Researcher: Which surface does this 63-residue minibinder cover? Its target is the N-terminal domain of a PadR transcription regulator.

Target: MTEISSDILRGYTDLIILYILYETPSYGYEISKTITEISQEKLIMKETTLYSAFKRLEKSNYIESFKSEKEDRSRRTYYRITDNGKKYYLEKTKEWDLTKQIIEKFII

Starting binder: SPSSSERRRELEEALDFLLDWYEDYFEELRRRGLPPSPADREAIRRRSIEVFLELFAAILADA

Predicted starting complex, target first:
Amino acid sequence: MTEISSDILRGYTDLIILYILYETPSYGYEISKTITEISQEKLIMKETTLYSAFKRLEKSNYIESFKSEKEDRSRRTYYRITDNGKKYYLEKTKEWDLTKQIIEKFII
Amino acid sequence: SPSSSERRRELEEALDFLLDWYEDYFEELRRRGLPPSPADREAIRRRSIEVFLELFAAILADA
């Protein structure tokens, strides 16, 4: 078994993005590459999926965007997690831990 | 419903995200010594159209 249903992973898109942004701001392509690396290529997020998630997370005030002119990219859009986003992330990780505990009781 | 200037700004933001994404992708190809392919140019064109259609549909649904 080497594949995970995309429907299952789709429900965790926001959590995964918030994890990557938890400590450090990042930008779209870098986030996508990090997801691919961490998942060992088992989860590949396309630009449309990421953009839709960023808009959803911004609307919920879990992330915010800003422009960086400091380095080699004068107007690149970066994203950072908000305090509300951090609270939401931690809530969802606790919810996941409970979900794991419950479901494992029903696996042979 | 958003004004026409708000709808234009939203479309521009979506396009900027798409363009930044592919600039970074092509920069990574360059660093690895890999050439861009004709398929890469077509992918940008198709994704640009998809972004327009997605935002256009959202704008029409709000009108």
């Amino acid at each position: 078994m080497t594949e995970i249903s995309s429907d299952i992973l789709r429900g965790y898109t926001d959590l995964i993005i918030l994890y990557i942004l938890y400590e450090t701001p990042s930008y779209g392509y870098e986030i996508s590459k990090t997801i691919t690396e961490i998942s060992q290529e088992k989860l590949i997020m396309k630009e449309t999926t990421l953009y839709s998630a960023f808009k959803r997370l911004e609307k919920s005030n879990y992330i915010e965007s800003f422009k960086s002119e400091k380095e080699d990219r004068s107007r690149r859009t970066y994203y950072r997690i908000t305090d509300n986003g951090k609270k939401y992330y931690l809530e969802k990780t606790k919810e996941w831990d409970l979900t794991k505990q419950i479901i494992e009781k029903f696996i042979i | 419903s958003p004004s026409s200037s708000e709808r234009r700004r939203e479309l521009e933001e979506a396009l900027d995200f798409l363009l930044d994404w592919y600039e970074d992708y092509f920069e990574e190809l360059r660093r690895r010594g890999l050439p861009p392919s004709p398929a890469d140019r077509e992918a940008i064109r198709r994704r640009s159209i998809e972004v327009f259609l997605e935002l256009f549909a959202a704008i029409l649904a709000d009108a």

Modeller: It covers a mostly helical patch, where target Tyr29, Tyr51 and Phe54 lie among charged residues such as Glu47, Lys55 and Arg76. The binder's first helix makes most of the contact. All structures and changes in binding here are computed rather than measured. Each step mutates the incumbent, the best binder so far.

Researcher: Binder Glu13 pairs with target Lys55, Trp21 lies across target Gly28, Tyr29 and their neighbours, and Tyr25 also touches Tyr29. Does E13V/W21R/Y25V damage the interface?

Modeller: Yes, predicted binding suffers badly, and no reliable bound arrangement emerges. Losing two aromatic rings and a salt bridge together is probably too much.

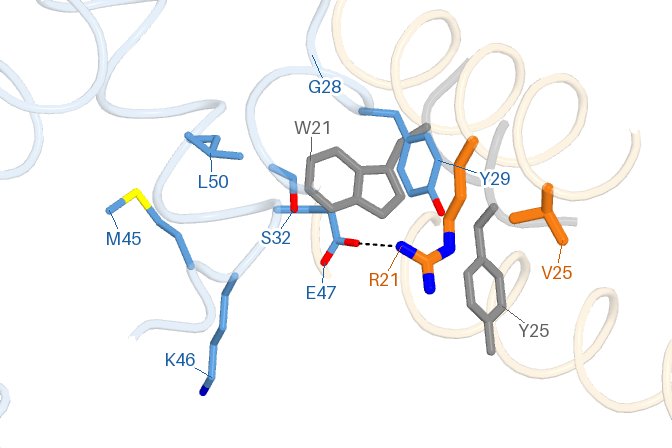
W21R and Y25V near target Gly28, Tyr29 and Glu47, with old side chains gray, new ones orange and target residues blue. In every panel, a dashed line is a polar contact in that particular model; the text follows the consensus of the predictions, so the two can differ.

Researcher: Binder Phe17 rests against target Gly28, Glu47, Tyr51 and Phe54, while Asp20 grazes target Thr77. Which way would F17L/D20L move binding?

Modeller: Sharply downward, most likely. The placement becomes too uncertain to read contacts, but leucine may fill that aromatic site poorly.

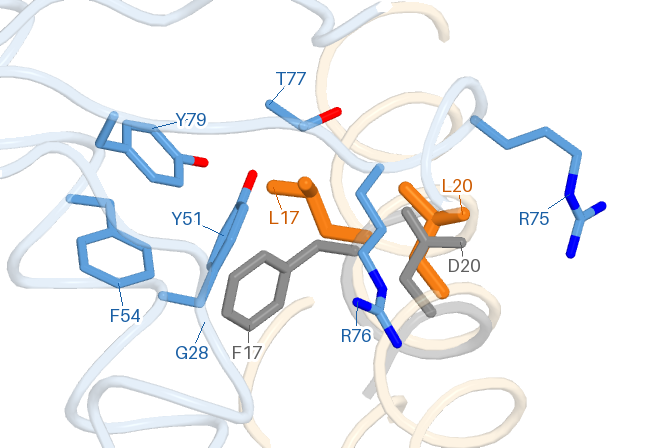
F17L and D20L near target Tyr51, Phe54 and Thr77.

Researcher: Binder Glu10 only brushes target Tyr51, and Glu54 has no lasting partner. What happens to affinity with E10R/E54D?

Modeller: Predicted affinity holds steady, so the incumbent stays. Arg10 and Asp54 remain peripheral, and a new contact between binder Val51 and target Thr48 apparently adds little.

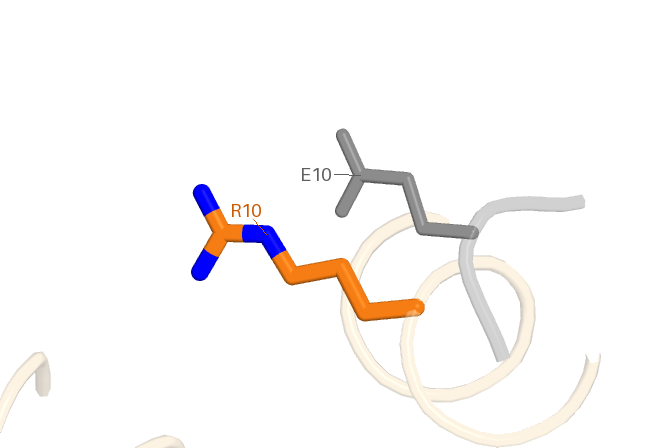
E10R, with no target residue close enough to draw.

Researcher: Binder Glu28 hydrogen-bonds to and leans on target Tyr29, while Val51 has no consistent contact. Would you keep E28D/V51A?

Modeller: Keep it as the new incumbent; predicted binding improves greatly. Asp28 holds Tyr29 and adds a salt bridge to target Lys33. Ala51 meets target Glu47, and binder Glu54 and Leu55 reach target Thr48, though binder Arg47 stops packing against Glu47. The smaller alanine may let the second helix settle closer, but either mutation could drive the gain.

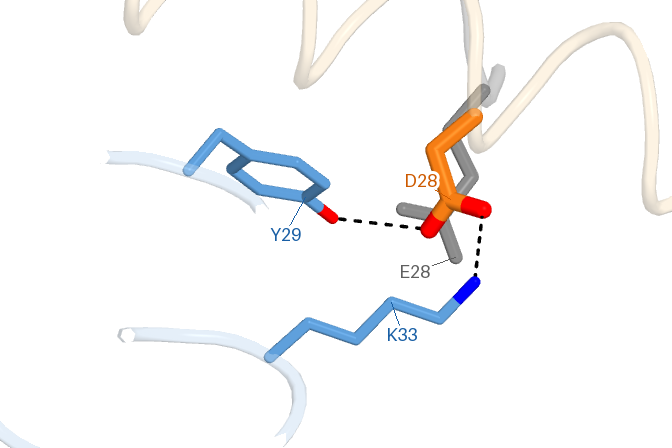
E28D beside target Tyr29 and Lys33.

Researcher: Binder Phe17 occupies its aromatic site, Asp24 touches target Tyr29 and pairs with target Arg76, and Ile44 has no partner. How does F17Y/D24G/I44T affect the bound state?

Modeller: Its predicted stability is about the same, so the incumbent stands. Tyr17 hydrogen-bonds to the backbone of target Glu47, and Thr44 stays uninvolved. Gly24 gives up the salt bridge, but binder Asp20 and Glu27 engage Arg76, perhaps compensating.

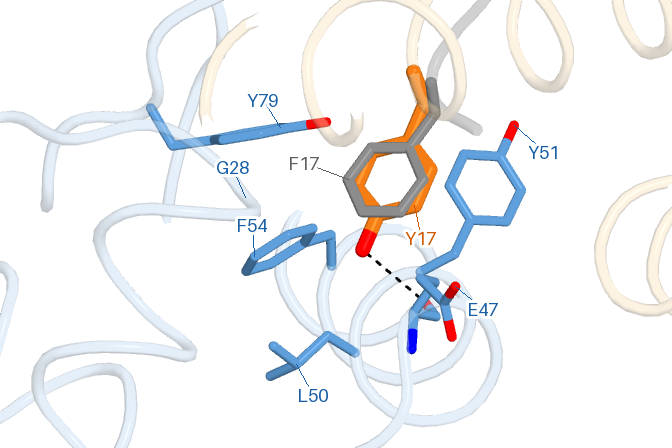
F17Y among target Glu47, Tyr51 and Phe54.

Researcher: Binder Leu55 touches target Thr48 and Tyr51, and Phe17 contacts that tyrosine too. Is F17R/L55I harmful?

Modeller: Yes, binding likely suffers severely, with no trustworthy complex. A charge may be costly where the ring was, although the branched isoleucine could contribute.

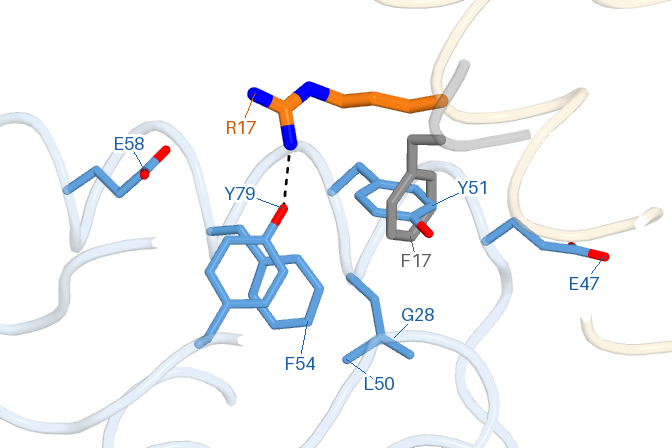
F17R near target Glu47, Tyr51 and Phe54.

Researcher: Binder Arg47 pairs with target Glu47 and hydrogen-bonds to target Thr48, though it lies near the positive target Lys46. Binder Ala51 touches Glu47. Where would R47Q/A51G take binding?

Modeller: Downward, most likely. Gln47 only hydrogen-bonds to Glu47, and Gly51 hardly reaches the target. Binder Glu54 gains a salt bridge to Lys46, which seemingly cannot repay the lost charge pair and packing.

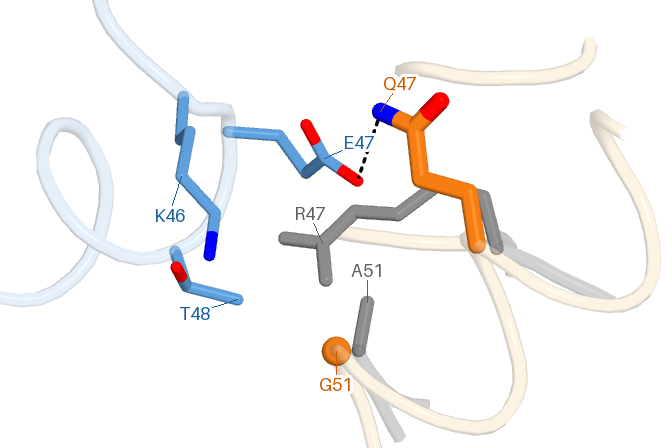
R47Q and A51G beside target Lys46, Glu47 and Thr48.

Researcher: Binder Glu50 has no stable contact, while Phe17 and Asp24 sit by target Tyr51 and Arg76 respectively. What does F17Y/D24G/E50R do to affinity?

Modeller: Computed affinity stays level, and the incumbent remains. Tyr17 again bonds to the target backbone, binder Asp20 and Glu27 again engage Arg76, and Arg50 finds nothing. Gains and losses may cancel.

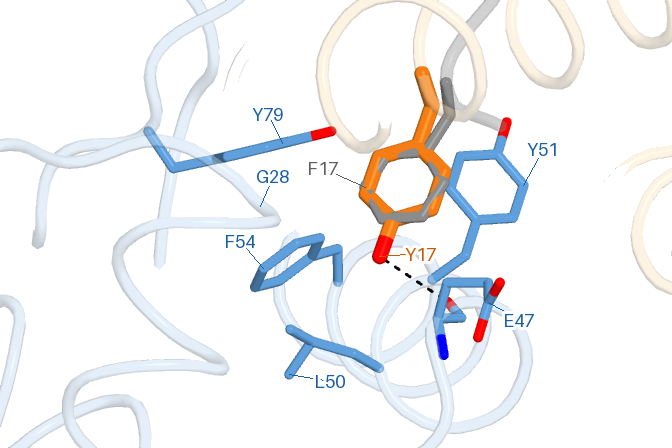
F17Y near target Gly28, Glu47 and Tyr51.

Researcher: Binder Arg31 lies near the like-charged target Arg73, Glu54 hydrogen-bonds to target Thr48, and Leu55 touches target Thr48 and Tyr51. Keep or drop R31K/E54N/L55M?

Modeller: Drop it; predicted binding suffers. Met55 retains both partners, but Lys31 and Asn54 have none. Losing the Thr48 hydrogen bond is a plausible cause.

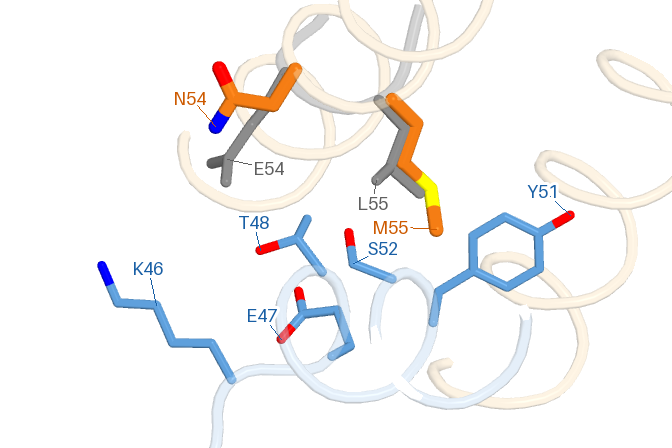
L55M and E54N near target Thr48 and Tyr51.

Researcher: Binder Asp28 holds target Tyr29 and Lys33, and Leu55 rests on target Thr48 and Tyr51. How would you characterise the impact of D28E/L55M?

Modeller: The modelled bound state is destabilised. Glu28 keeps the salt bridge but loses the Tyr29 hydrogen bond, suggesting that the shorter aspartate better serves both partners. Met55 keeps its contacts, though its flexibility may also cost something.

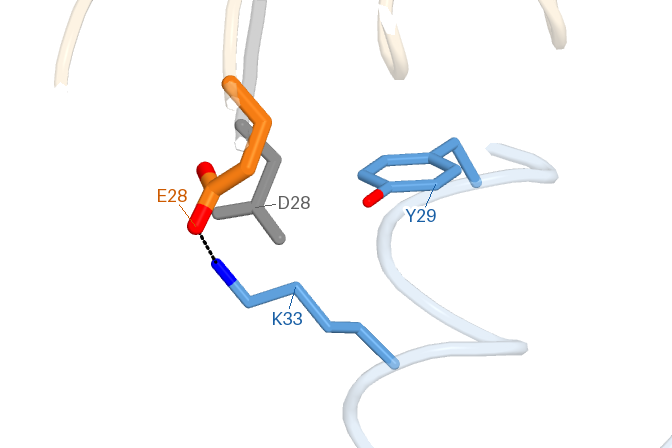
D28E next to target Tyr29 and Lys33.

Researcher: Binder Ala14 sits against target Tyr51, hydrogen-bonding through its backbone. Tyr25 touches target Tyr29, and Glu54 bonds to target Thr48. Does A14E/Y25A/E54R hurt the interface?

Modeller: Yes, binding likely suffers greatly. Glu14 and Ala25 keep their partners, but Arg54 loses Thr48, and binder Ala51 and Leu55 lose their packing. The second helix appears to disengage.

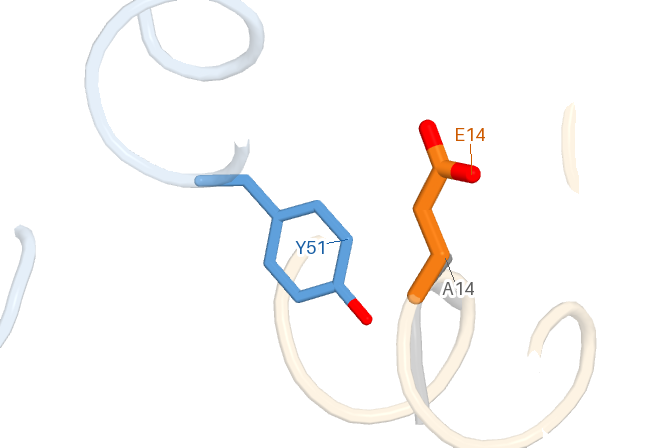
A14E beside target Tyr51.

Researcher: Binder Asp24 pairs with target Arg76, Leu29 has no regular contact, and Ala51 touches target Glu47. If the incumbent acquires D24G/L29E/A51S, which way does binding go?

Modeller: Probably down. Gly24 loses the salt bridge and Glu29 finds no partner. Ser51 adds a hydrogen bond to Glu47, while binder Tyr22 stops packing there. D24G was tolerated earlier alongside F17Y, so the other two mutations are suspects.

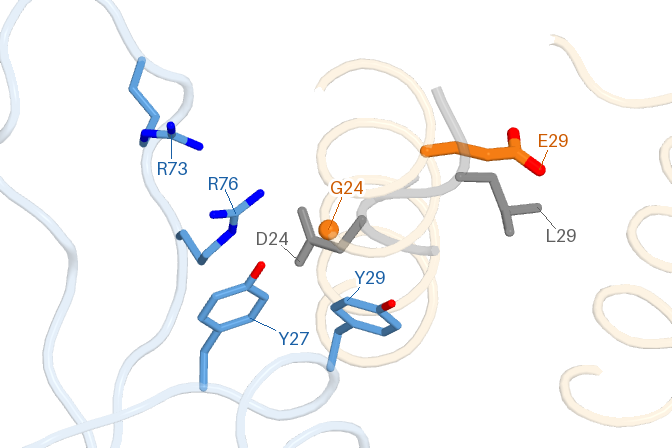
D24G and L29E, with target Tyr27, Tyr29 and Arg76.

Researcher: Binder Asp24 and Arg31 lie by target Arg76 and Arg73 respectively, and Leu55 by target Thr48 and Tyr51. What becomes of affinity with D24M/R31W/L55F?

Modeller: Predicted affinity falls steeply. Met24 trades the salt bridge for packing on target Tyr27, Tyr29 and Arg76, and binder Asp20 takes over the charge pair. Trp31 has no partner, and Phe55 keeps leucine's. These contacts don't explain so large a loss.

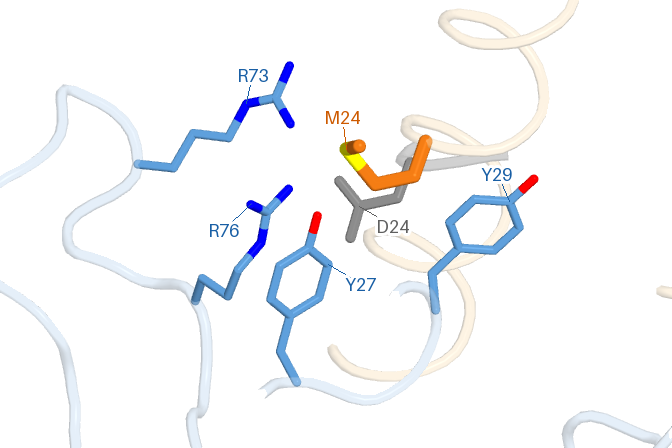
D24M among target Tyr27, Tyr29 and Arg76.

Researcher: Binder Glu13 pairs with target Lys55, Ala14 abuts target Tyr51, and Tyr25 touches target Tyr29. Is E13P/A14E/Y25W one to keep?

Modeller: Drop it; predicted binding is far weaker. Trp25 still meets Tyr29, but Pro13 loses the salt bridge, Glu14 lacks the backbone hydrogen bond, and binder Leu55 leaves target Thr48. Proline probably distorts the helix as well.

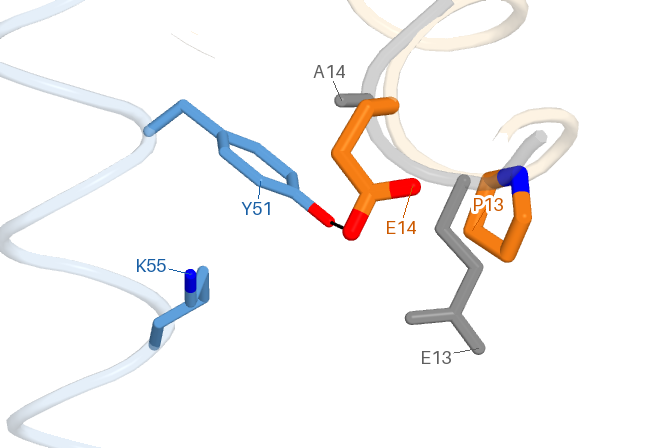
A14E and E13P beside target Tyr51 and Lys55.

Researcher: Binder Phe17 adjoins target Tyr51, Asp28 holds target Tyr29 and Lys33, and Arg31 is near target Arg73. How does the bound state respond to F17Y/D28Y/R31E?

Modeller: It is predicted to be less stable. Tyr17 makes its backbone hydrogen bond, and Glu31 finds no partner. Tyr28 touches both Tyr29 and Lys33 without the hydrogen bond or salt bridge, which probably matter more than bulk there.

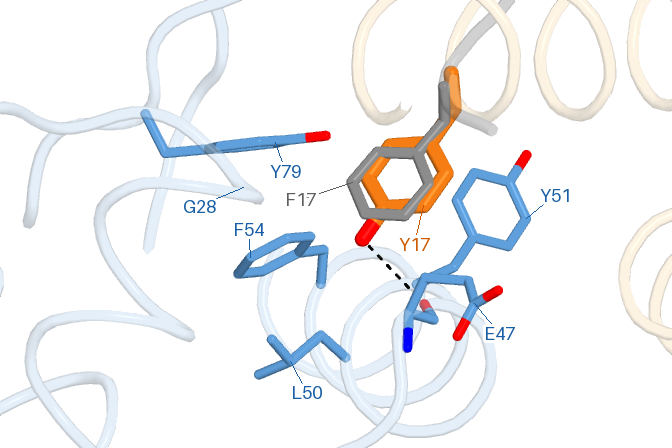
F17Y with target Glu47, Tyr51 and Phe54.

Researcher: Binder Ala14 nestles against target Tyr51, and Glu54 bonds to target Thr48. Would A14D/E54I damage the interface?

Modeller: Yes, the predicted damage is large. Asp14 adds a hydrogen bond to Tyr51, but Ile54 loses Thr48. Binder Glu13 parts from target Lys55, and binder Phe17 and Leu18 from target Glu47. A larger, charged residue at binder position 14 may displace the helix.

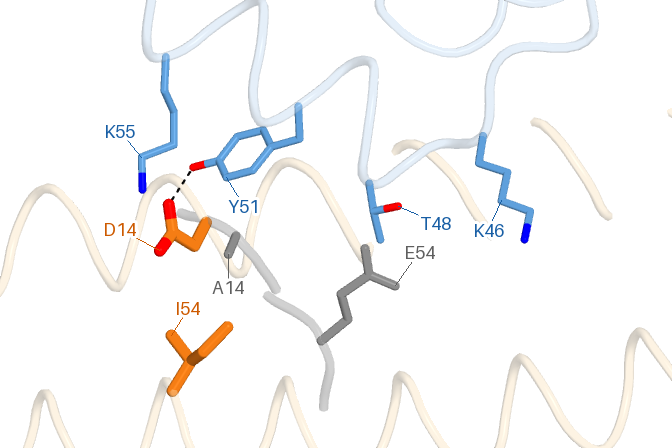
A14D and E54I near target Thr48, Tyr51 and Lys55.

Researcher: Binder Leu18 touches target Glu47, and Arg31 is close to target Arg73. In which direction would L18M/R31Q shift binding?

Modeller: Downward, most likely. Met18 still meets Glu47, and Gln31 removes a possible repulsion. Binder Glu54, however, loses its hydrogen bond to target Thr48, an indirect change that may account for the decline.

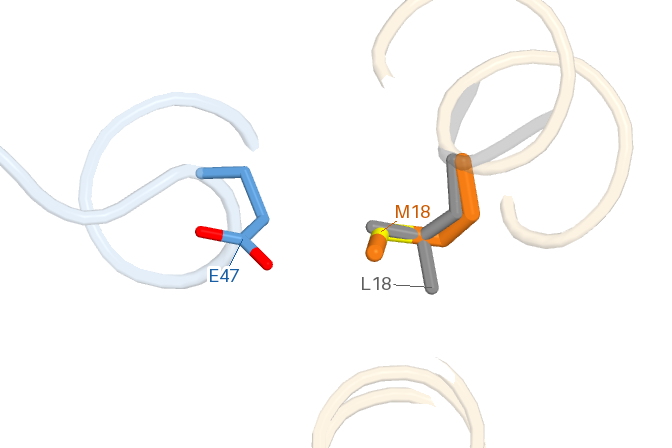
L18M beside target Glu47.

Researcher: Binder Phe17 fills the site by target Tyr51, Trp21 lies on target Tyr29, Ser32 and Glu47, and Ala58 has no firm contact. What happens to affinity with F17Y/W21F/A58Q?

Modeller: Predicted affinity rises, making this the new incumbent. Tyr17 bonds to the Glu47 backbone, Phe21 also reaches target Gly28, and Gln58 hydrogen-bonds to target Ser52, although binder Leu18 and Ala51 leave Glu47. Earlier variants with F17Y brought no gain, so the smaller ring or the glutamine may be responsible, but neither is tested alone.

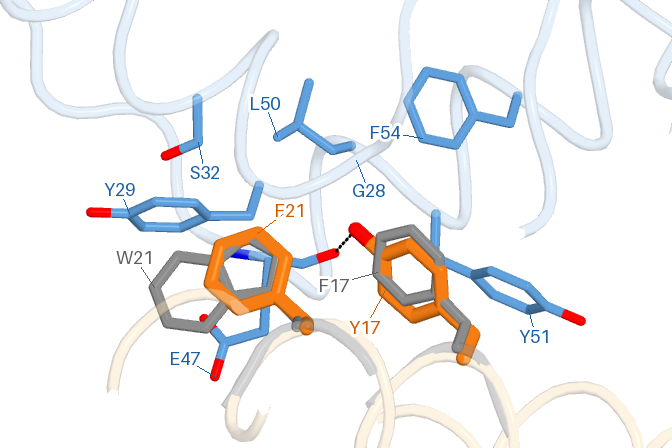
F17Y and W21F among target Gly28, Tyr29, Glu47 and Tyr51.

Researcher: Binder Glu23, Ile49 and Glu50 have no sustained target contacts. Would you keep or drop E23D/I49G/E50R?

Modeller: Drop it; predicted binding suffers. The new residues have no partners either. Binder Leu18 and Ala51 regain target Glu47 and binder Glu54 pairs with target Lys46, but binder Arg47 loses its hydrogen bond to target Thr48. Glycine may loosen the second helix.

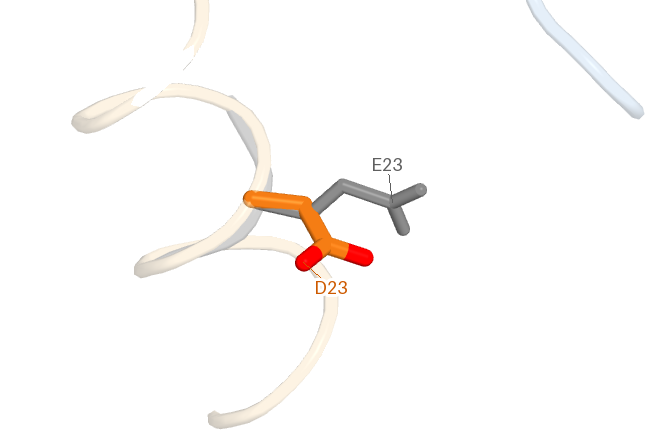
E23D, with no target residue near enough to show.

Researcher: Which design comes out best overall?

Modeller: The one carrying E28D/V51A and F17Y/W21F/A58Q. It is predicted to bind far better than the start, and its interface is modelled with confidence.

Final binder: SPSSSERRRELEEALDYLLDFYEDYFEDLRRRGLPPSPADREAIRRRSIEAFLELFAQILADA

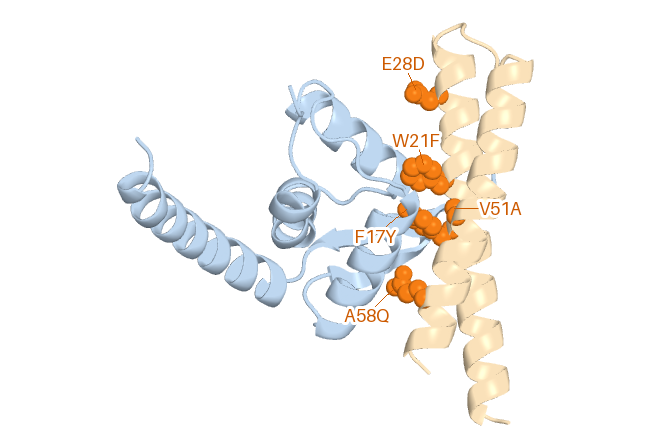
The final complex, target pale blue and binder pale orange, with side chains that differ from the start as orange spheres.

Researcher: What does this target want from a binder?

Modeller: The predictions favor aromatic rings at binder positions 17 and 21, covering target Tyr51, Phe54, Gly28 and Tyr29, with Tyr25 alongside and a small Ala14 against Tyr51. Around them, acids meet the target's positive residues: binder Glu13 with Lys55, the short Asp28 with Lys33, and Glu27 and the more replaceable Asp24 with Arg76.

On the binder's second helix, they favor Arg47 against target Glu47, a compact Ala51, Glu54 and Leu55 at target Thr48, and Gln58 at target Ser52. They disfavor non-aromatic residues at binder positions 17 and 21, acids at 14, proline at 13, glycine in the second helix, and losing the hydrogen bonds to Thr48. Because the mutations come in groups, each single preference remains an inference.